# Exploring a binder for a LysR family regulator

A tryptophan projects from a helix at this site, beside a set of strands whose backbones offer hydrogen bonds to a partner. It belongs to our target, a LysR family transcriptional regulator from Lactiplantibacillus plantarum.

Target sequence, possibly a single domain: MNERDLKYFCSLVETGNYTATATKFHVTQPAISAALRRLEEEYQAVLLTQANHRAQLVTTAAGRTLYIKSKQLLKDVAQMALEVHHANEQQVRLGFSNVAGGIWLPRVIKKFISVDLLDQVTTTVADSEQLLVDLRQGKLDAAVFSTLVPERATDLRVSILEEPSDAGLGQCQ

Starting binder: MEEEEEEGEKLEMEIIFKRNLSKEKAKIFKKALIIIFDIFIEDTGPGSSDGARIIRRLLEEIDDEDD

Computed backbone of the complex, before any changes:
């Protein structure tokens, strides 16, 4: 059983017409008939019958059940494809320097899990120079660094990356 | 005999972020940054809370920033 066969079947139920269904999908009528036969064999049930020799199609109780379930399944498959395609566009990319990663990242990850944030954030560890490159190239949205400072110095700094006109370190052709 | 120079140094946290986050990324980043900063305050103790307030104000300004 595959998605294509379910699409053919659902359309055949809706149109009641093999030729109209075949035309809709740009296939032959035998292809539609074969899809129906595969489904009937899979489920060991008659899904459609003809009332008489005039090709009036009637959906059986099994056919109606498959139709309802298949319409929902096909909707869910389409929704899943959209969600997968867009999943990475909403993720925030965080980089941690080697020192910051060693000190804070394990606890940061545990906390992200506890509030269901981990599927919306990507974390990576690299040296400070690579993090700055990745920020400029758009591979990271933010980076966390740490270093040793005198005990009286400011212990927290936050800044916005100022974009020079053209880093251009990205690849040439 | 040993002379250990444990005093006089401490860890600093620096955060650098991009200005042009989408509206949805900015919401996610705000949540992530608050968590990171709260962990930092737990390590540095009560006297370091000013940075957390500054970061929260910056994140609110990012949320108000539209095209």
């Amino acid at each position: 059983m595959n998605e294509r066969d379910l699409k053919y079947f659902c359309s055949l139920v809706e149109t009641g017409n093999y030729t109209a269904t075949a035309t809709k999908f740009h296939v032959t009528q035998p292809a539609i008939s074969a899809a129906l036969r595969r489904l009937e064999e899979e489920y060991q049930a008659v899904l459609l019958t003809q009332a008489n020799h005039r090709a009036q199609l009637v959906t059986t109780a099994a056919g109606r059940t498959l139709y309802i379930k298949s319409k929902q399944l096909l909707k869910d498959v389409a929704q899943m494809a959209l969600e997968v395609h867009h999943a990475n566009e909403q993720q925030v990319r965080l980089g941690f320097s080697n020192v910051a990663g060693g000190i804070w990242l394990p606890r940061v990850i545990k906390k992200f899990i506890s509030v269901d944030l981990l599927d919306q954030v990507t974390t990576t560890v690299a040296d400070s120079e690579q993090l700055l490159v990745d920020l400029r190239q758009g591979k990271l949205d933010a980076a966390v660094f740490s270093t040793l400072v005198p005990e009286r110095a400011t212990d927290l700094r936050v800044s916005i990356l100022e974009e020079p006109s053209d880093a251009g370190l990205g690849q040439c052709q | 005999m040993e002379e250990e120079e444990e005093e006089g140094e401490k860890l600093e946290m620096e955060i650098i972020f991009k200005r042009n986050l989408s509206k949805e990324k900015a919401k996610i980043f705000k949540k992530a940054l608050i968590i990171i900063f709260d962990i930092f305050i737990e390590d540095t103790g009560p006297g370091s809370s000013d940075g957390a307030r500054i970061i929260r104000r910056l994140l609110e300004e990012i949320d108000d920033e539209d095209d």

All structures and binding effects here are computed, not measured, and may be mistaken.

The 67-residue binder threads a strand between target strands and lays its first helix against that tryptophan, Trp104. Below, residues numbered up to 67 are the binder's, and higher numbers are the target's. Each variant is built on, and compared with, the incumbent, the best design so far.

## Variant 1

The sequence containing M13L, E14Q and I39V is predicted to bind about as tightly as the starting design, which stays. On the strand, Leu13 keeps Trp104 and Leu156 but loses Val144, while Gln14 gives up a salt bridge to Arg157 and picks up Phe145. On the helix, Val39 preserves isoleucine's contacts and adds Lys111. These trades may balance.

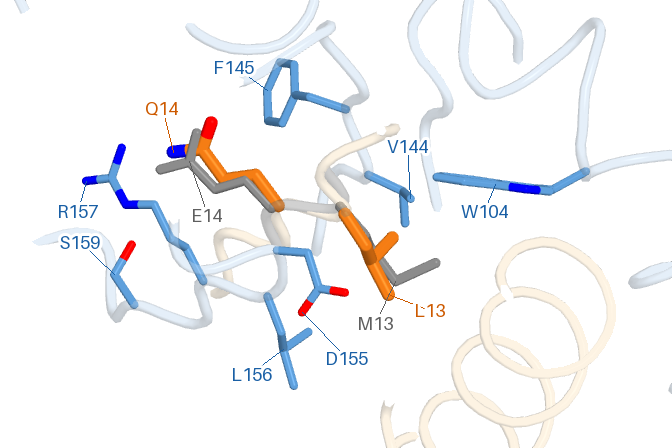
M13L and E14Q near Trp104, Phe145 and Arg157, with old side chains gray, new ones orange and target residues blue. Here and below, any dashes link polar atoms that lie close in one sampled model; the discussion ignores those that don't recur across predictions.

## Variant 2

With K10L, I15Y and F29W, predicted binding suffers. Leu10 loses the backbone hydrogen bond to Val149, and Tyr15 loses those to Arg157 and Ser159. The bulkier Trp29, on the first helix, no longer meets Leu94. Disrupted strand pairing is a plausible cause.

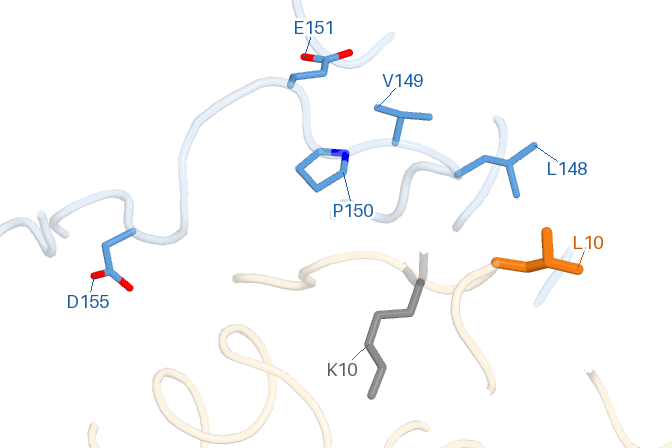
K10L near Val149, Glu151 and Asp155.

## Variant 3

The computed binding call for F17M and D50R is essentially no change, so neither is kept. At the strand's end, Met17 retains phenylalanine's backbone bonds but stops nestling against Val158 and Ser159. Position 50, on the second helix, goes from no steady contact to grazing Thr154.

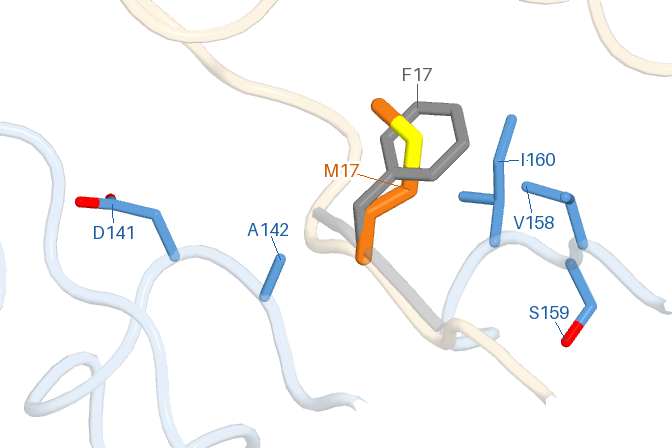
F17M near Ala142, Val158 and Ile160.

## Variant 4

The predicted affinity conferred by E6R, M13L and K18Q exceeds the incumbent's, and all three are carried forward. Just past the strand, Gln18 keeps lysine's contacts with Asp141 and adds hydrogen bonds to the backbones of Leu135 and Leu140, a job that suits an amide. That is the likeliest explanation, though it is not isolated. Leu13 again loses Val144, and position 6 stays clear of the target.

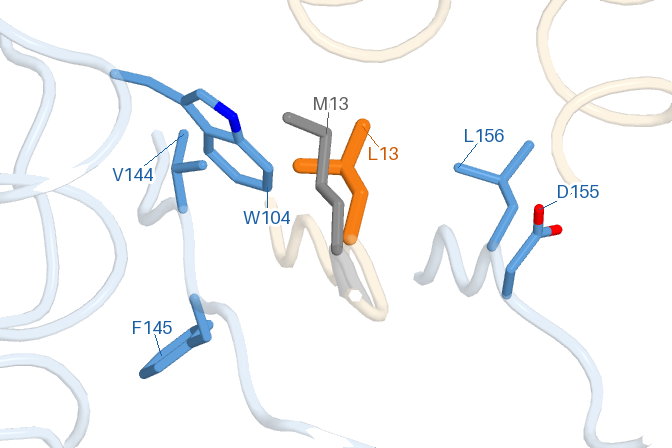
M13L near Trp104, Val144 and Leu156.

## Variant 5

With R19P and T44V, the modelled binder appears to bind more tightly, and it becomes the incumbent. Pro19 rests on Ile160 as arginine did, and position 44, on the first helix, makes no steady contact either way. Contacts do not explain the gain, though proline might stiffen the loop after the strand.

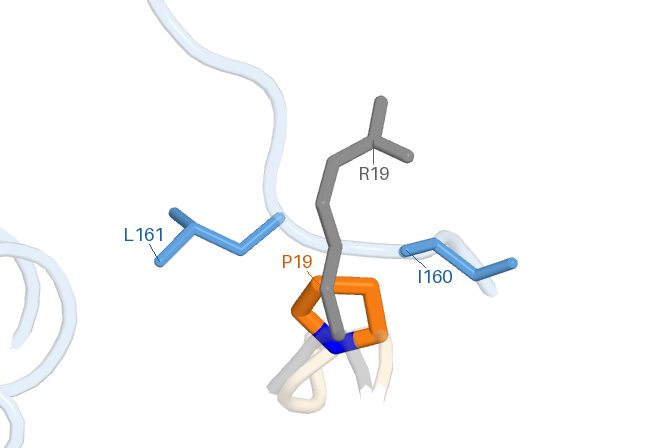
R19P beside Ile160 and Leu161.

## Variant 6

Once F17M and F40Y are introduced, the predicted interaction weakens. Met17 keeps its backbone bonds, but of Phe17's four packing partners only Ile160 remains. On the first helix, Tyr40 adds hydrogen bonds to Asp155, while Gly51 and Ala52 lose theirs to that residue. A new hydrogen bond need not be a net gain.

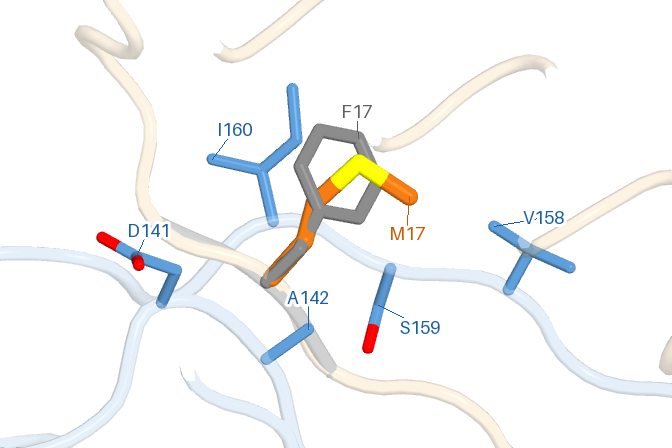
F17M near Ala142, Val158 and Ile160.

## Variant 7

The sequence containing E12K, E14Q and D50R is expected to bind more loosely. On the strand, Glu12 forms a salt bridge with Arg157, whereas Lys12 sets a positive charge beside it, probably at a cost. Gln14 also drops its contact with Arg157, and Arg50 finds no steady partner.

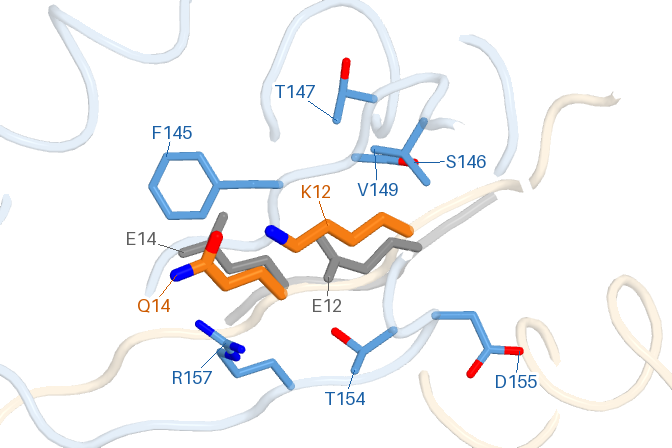
E12K and E14Q near Phe145, Val149 and Arg157.

## Variant 8

With F17M, L21F and D50R, predicted binding suffers badly. Met17 loses Ala142 and Ser159 as packing partners, loop residue Phe21 meets Asp141 just as leucine did, and Arg50 only brushes the target. Glu9 and Lys10 also stop packing against Val149. These changes do not clearly account for so large a drop.

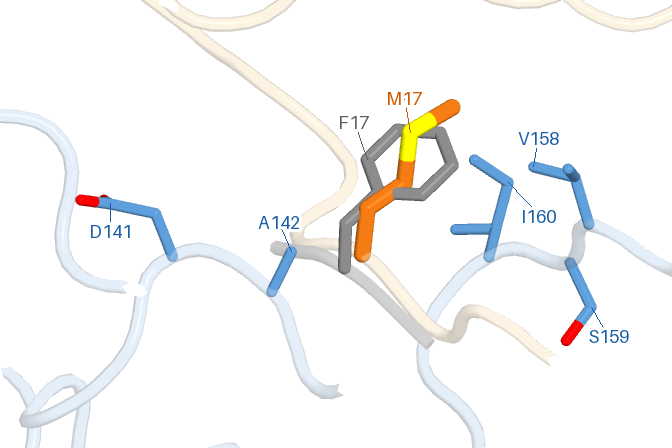
F17M near Ala142, Ser159 and Ile160.

## Variant 9

The computed binding call for G8R, Q18E and P19Y is a large loss. Arg8 forfeits glycine's backbone bond to Glu151. Glu18 loses the bonds to Leu135 and Leu140: a carboxylate cannot donate to backbone carbonyls, and this one lies near acidic Asp141. Tyr19 reaches Glu162 and Pro164, apparently without compensating.

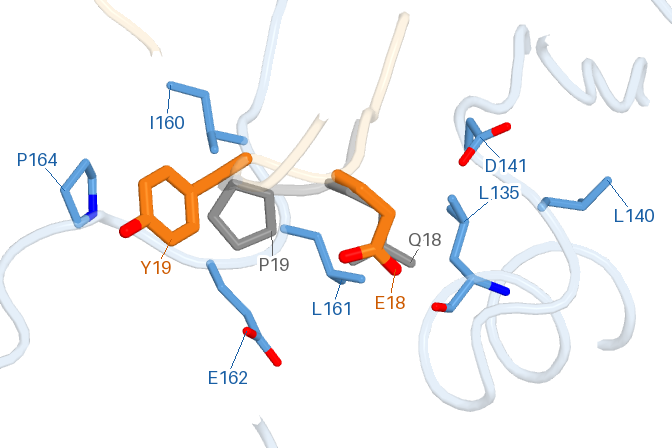
Q18E and P19Y near Leu135, Leu140, Asp141 and Ile160.

## Variant 10

The predicted affinity conferred by I15M, S48R and S49R trails the incumbent's by far. Met15 keeps its strand pairing and adds Val144. Neither arginine engages the target, and the bonds from Ser48 to Glu151 and from Gly51 and Ala52 to Asp155 vanish. Long side chains may unsettle the start of the second helix.

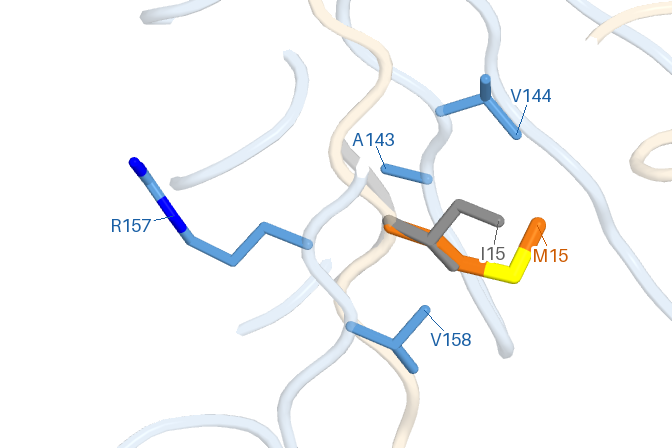
I15M near Val144, Arg157 and Val158.

## Variant 11

With E12K, F17M and E24D, the modelled binder appears to bind less tightly. Lys12 again replaces attraction to Arg157 with likely repulsion, and Met17 packs only against Ile160. On the first helix, the shorter Asp24 scarcely reaches Gln90, which glutamate rests against.

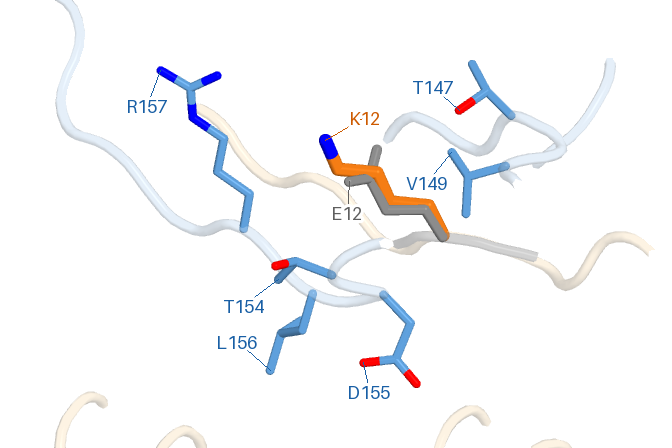
E12K near Val149, Asp155 and Arg157.

## Variant 12

Once Q18M, F29M and D50E are introduced, the predicted interaction weakens sharply. Met18 lies against Leu135 and Leu161 but cannot reproduce glutamine's side-chain hydrogen bonds, a loss shared with Glu18. Met29 keeps phenylalanine's partners and adds Asp141, while Glu50 loses a faint touch on Asp155. The amide at 18 again looks useful.

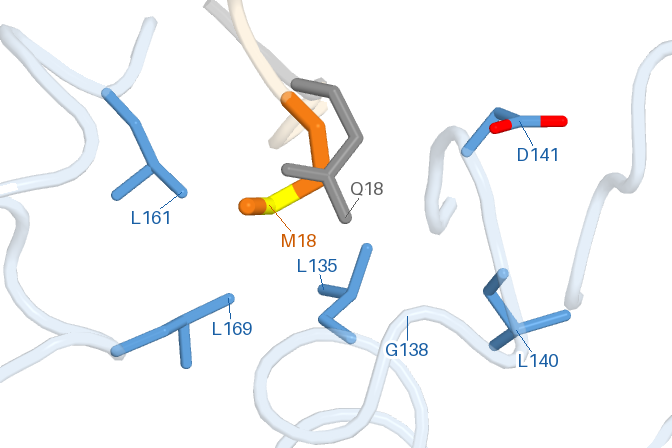
Q18M near Leu135, Leu140, Asp141 and Leu161.

## Variant 13

The sequence containing F40Y and P46I is predicted to bind more loosely. Tyr40 stays on Trp104 and bonds to Asp155's backbone, but Ser48, Gly51 and Ala52 lose their hydrogen bonds. Position 46 makes no steady contact, although removing its proline could reshape the loop leading to those residues.

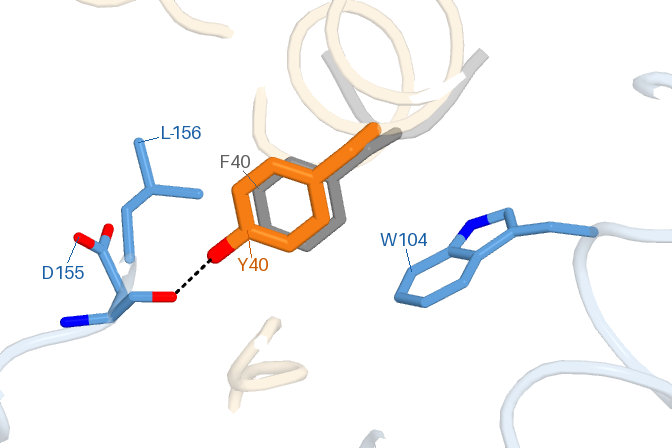
F40Y near Trp104, Asp155 and Leu156.

## Variant 14

With E3L, E14D and K31Q, predicted binding suffers. Asp14, one carbon shorter than glutamate, keeps its backbone bond to Phe145 but no longer packs against it, which may contribute. Position 3 remains off the interface, and Gln31, on the first helix, meets Leu117 as lysine did.

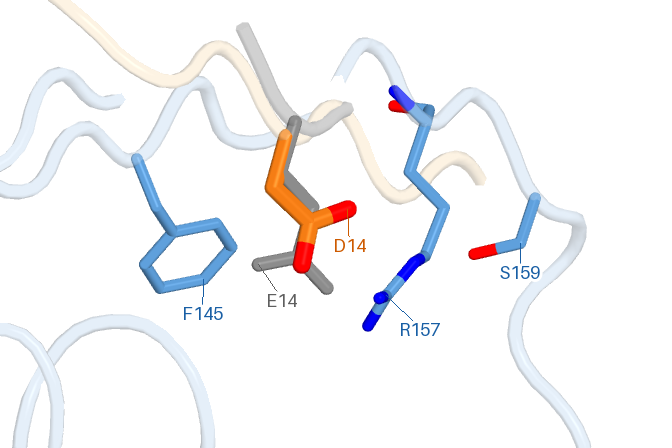
E14D near Phe145 and Arg157.

## Variant 15

The computed binding call for E12L, I15V and F17E is a loss. Leu12 gives up the salt bridge and its bonds to Ser146 and Thr147. Val15 keeps only its bond to Ser159, and Glu17 pairs with Arg157 instead of Ser159 and Leu161. The strand seems to have slipped out of register.

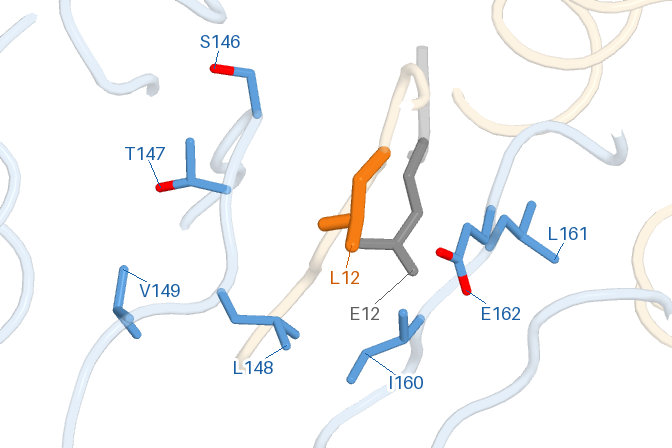
E12L near Ser146, Thr147, Leu148 and Ile160.

## Variant 16

The predicted affinity conferred by L21F and D50R trails the incumbent's. Phe21 gains no partner beyond Asp141, Arg50 makes no steady contact, and the bonds from Ser48, Gly51 and Ala52 disappear. Variant 8 differs only by F17M and fares worse still, suggesting that Met17 costs something in this background, though variant 3 tolerates it.

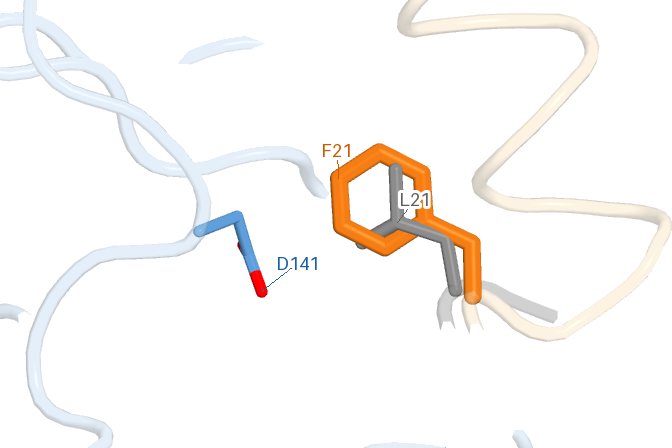
L21F beside Asp141.

## Variant 17

With K10M, E12K and F40Y, the modelled binder appears to bind less tightly. Met10 keeps its backbone bond to Val149 but loses lysine's bonds to the backbones of Glu151 and Ala153. Lys12 loses the salt bridge, this time without nearing Arg157, so lost attraction may matter even without repulsion. Tyr40 again bonds to Asp155 as Gly51 and Ala52 let go.

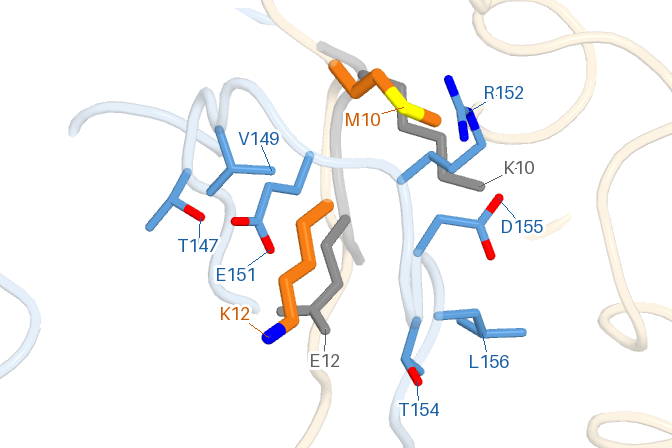
E12K and K10M near Val149, Glu151 and Asp155.

## Variant 18

Once E12K and I36T are introduced, the predicted interaction weakens greatly. Lys12 again faces Arg157. On the first helix, Thr36 keeps Val108 and adds Lys111 and Phe112, but brings a hydroxyl into a largely oily patch. Since the other E12K variants lose less, threonine may deepen the loss.

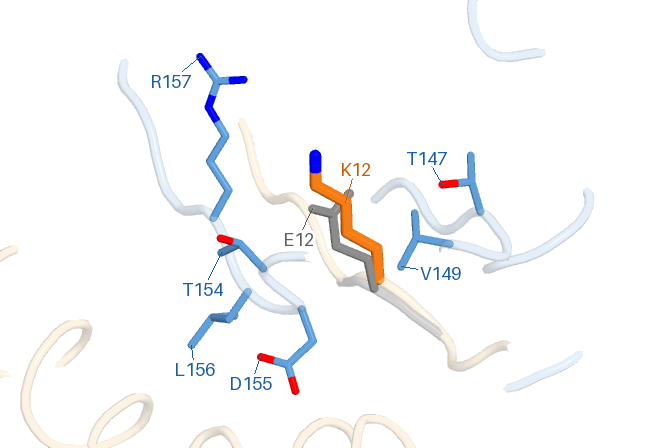
E12K near Val149, Asp155 and Arg157.

## What this target wants

The best design is variant 5, carrying E6R, M13L, K18Q, R19P and T44V. Its modelled interface is confident, and it is predicted to bind far better than the start.

Final binder: MEEEEREGEKLELEIIFQPNLSKEKAKIFKKALIIIFDIFIEDVGPGSSDGARIIRRLLEEIDDEDD

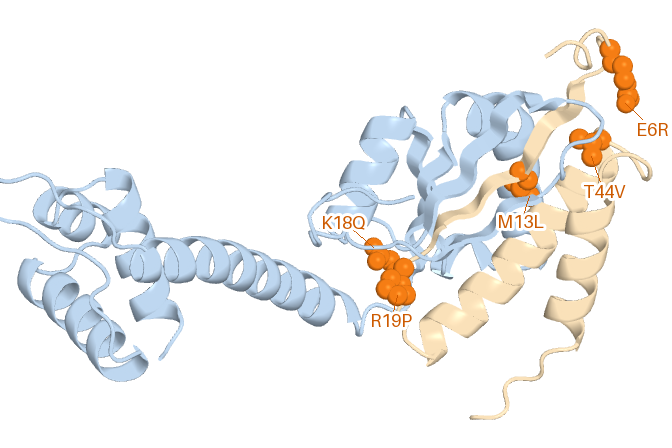
The whole final complex, with the target pale blue, the binder pale orange and side chains that differ from the start as orange spheres.

The predictions favor a binder strand held in register by backbone hydrogen bonds from positions 10 to 18. Along it, they favor lysine at 10, glutamate at 12 opposite Arg157, a side chain at 14 long enough to reach Phe145, and hydrophobic residues at 11, 13 and 15 to 17, with phenylalanine safest at 17. Beyond it, they favor a hydrogen-bond donor, glutamine, at 18, followed by proline.

On the first helix, the favored design sets nonpolar residues at 29, 36, 39 and 40 against Leu94, Val108 and Trp104, and pairs Asp43 with Arg107. The predictions argue against lysine at 12, glutamate or methionine at 18, threonine at 36, tyrosine at 40 and arginines at 48 and 49. Because every variant combines mutations, each of these preferences remains an inference.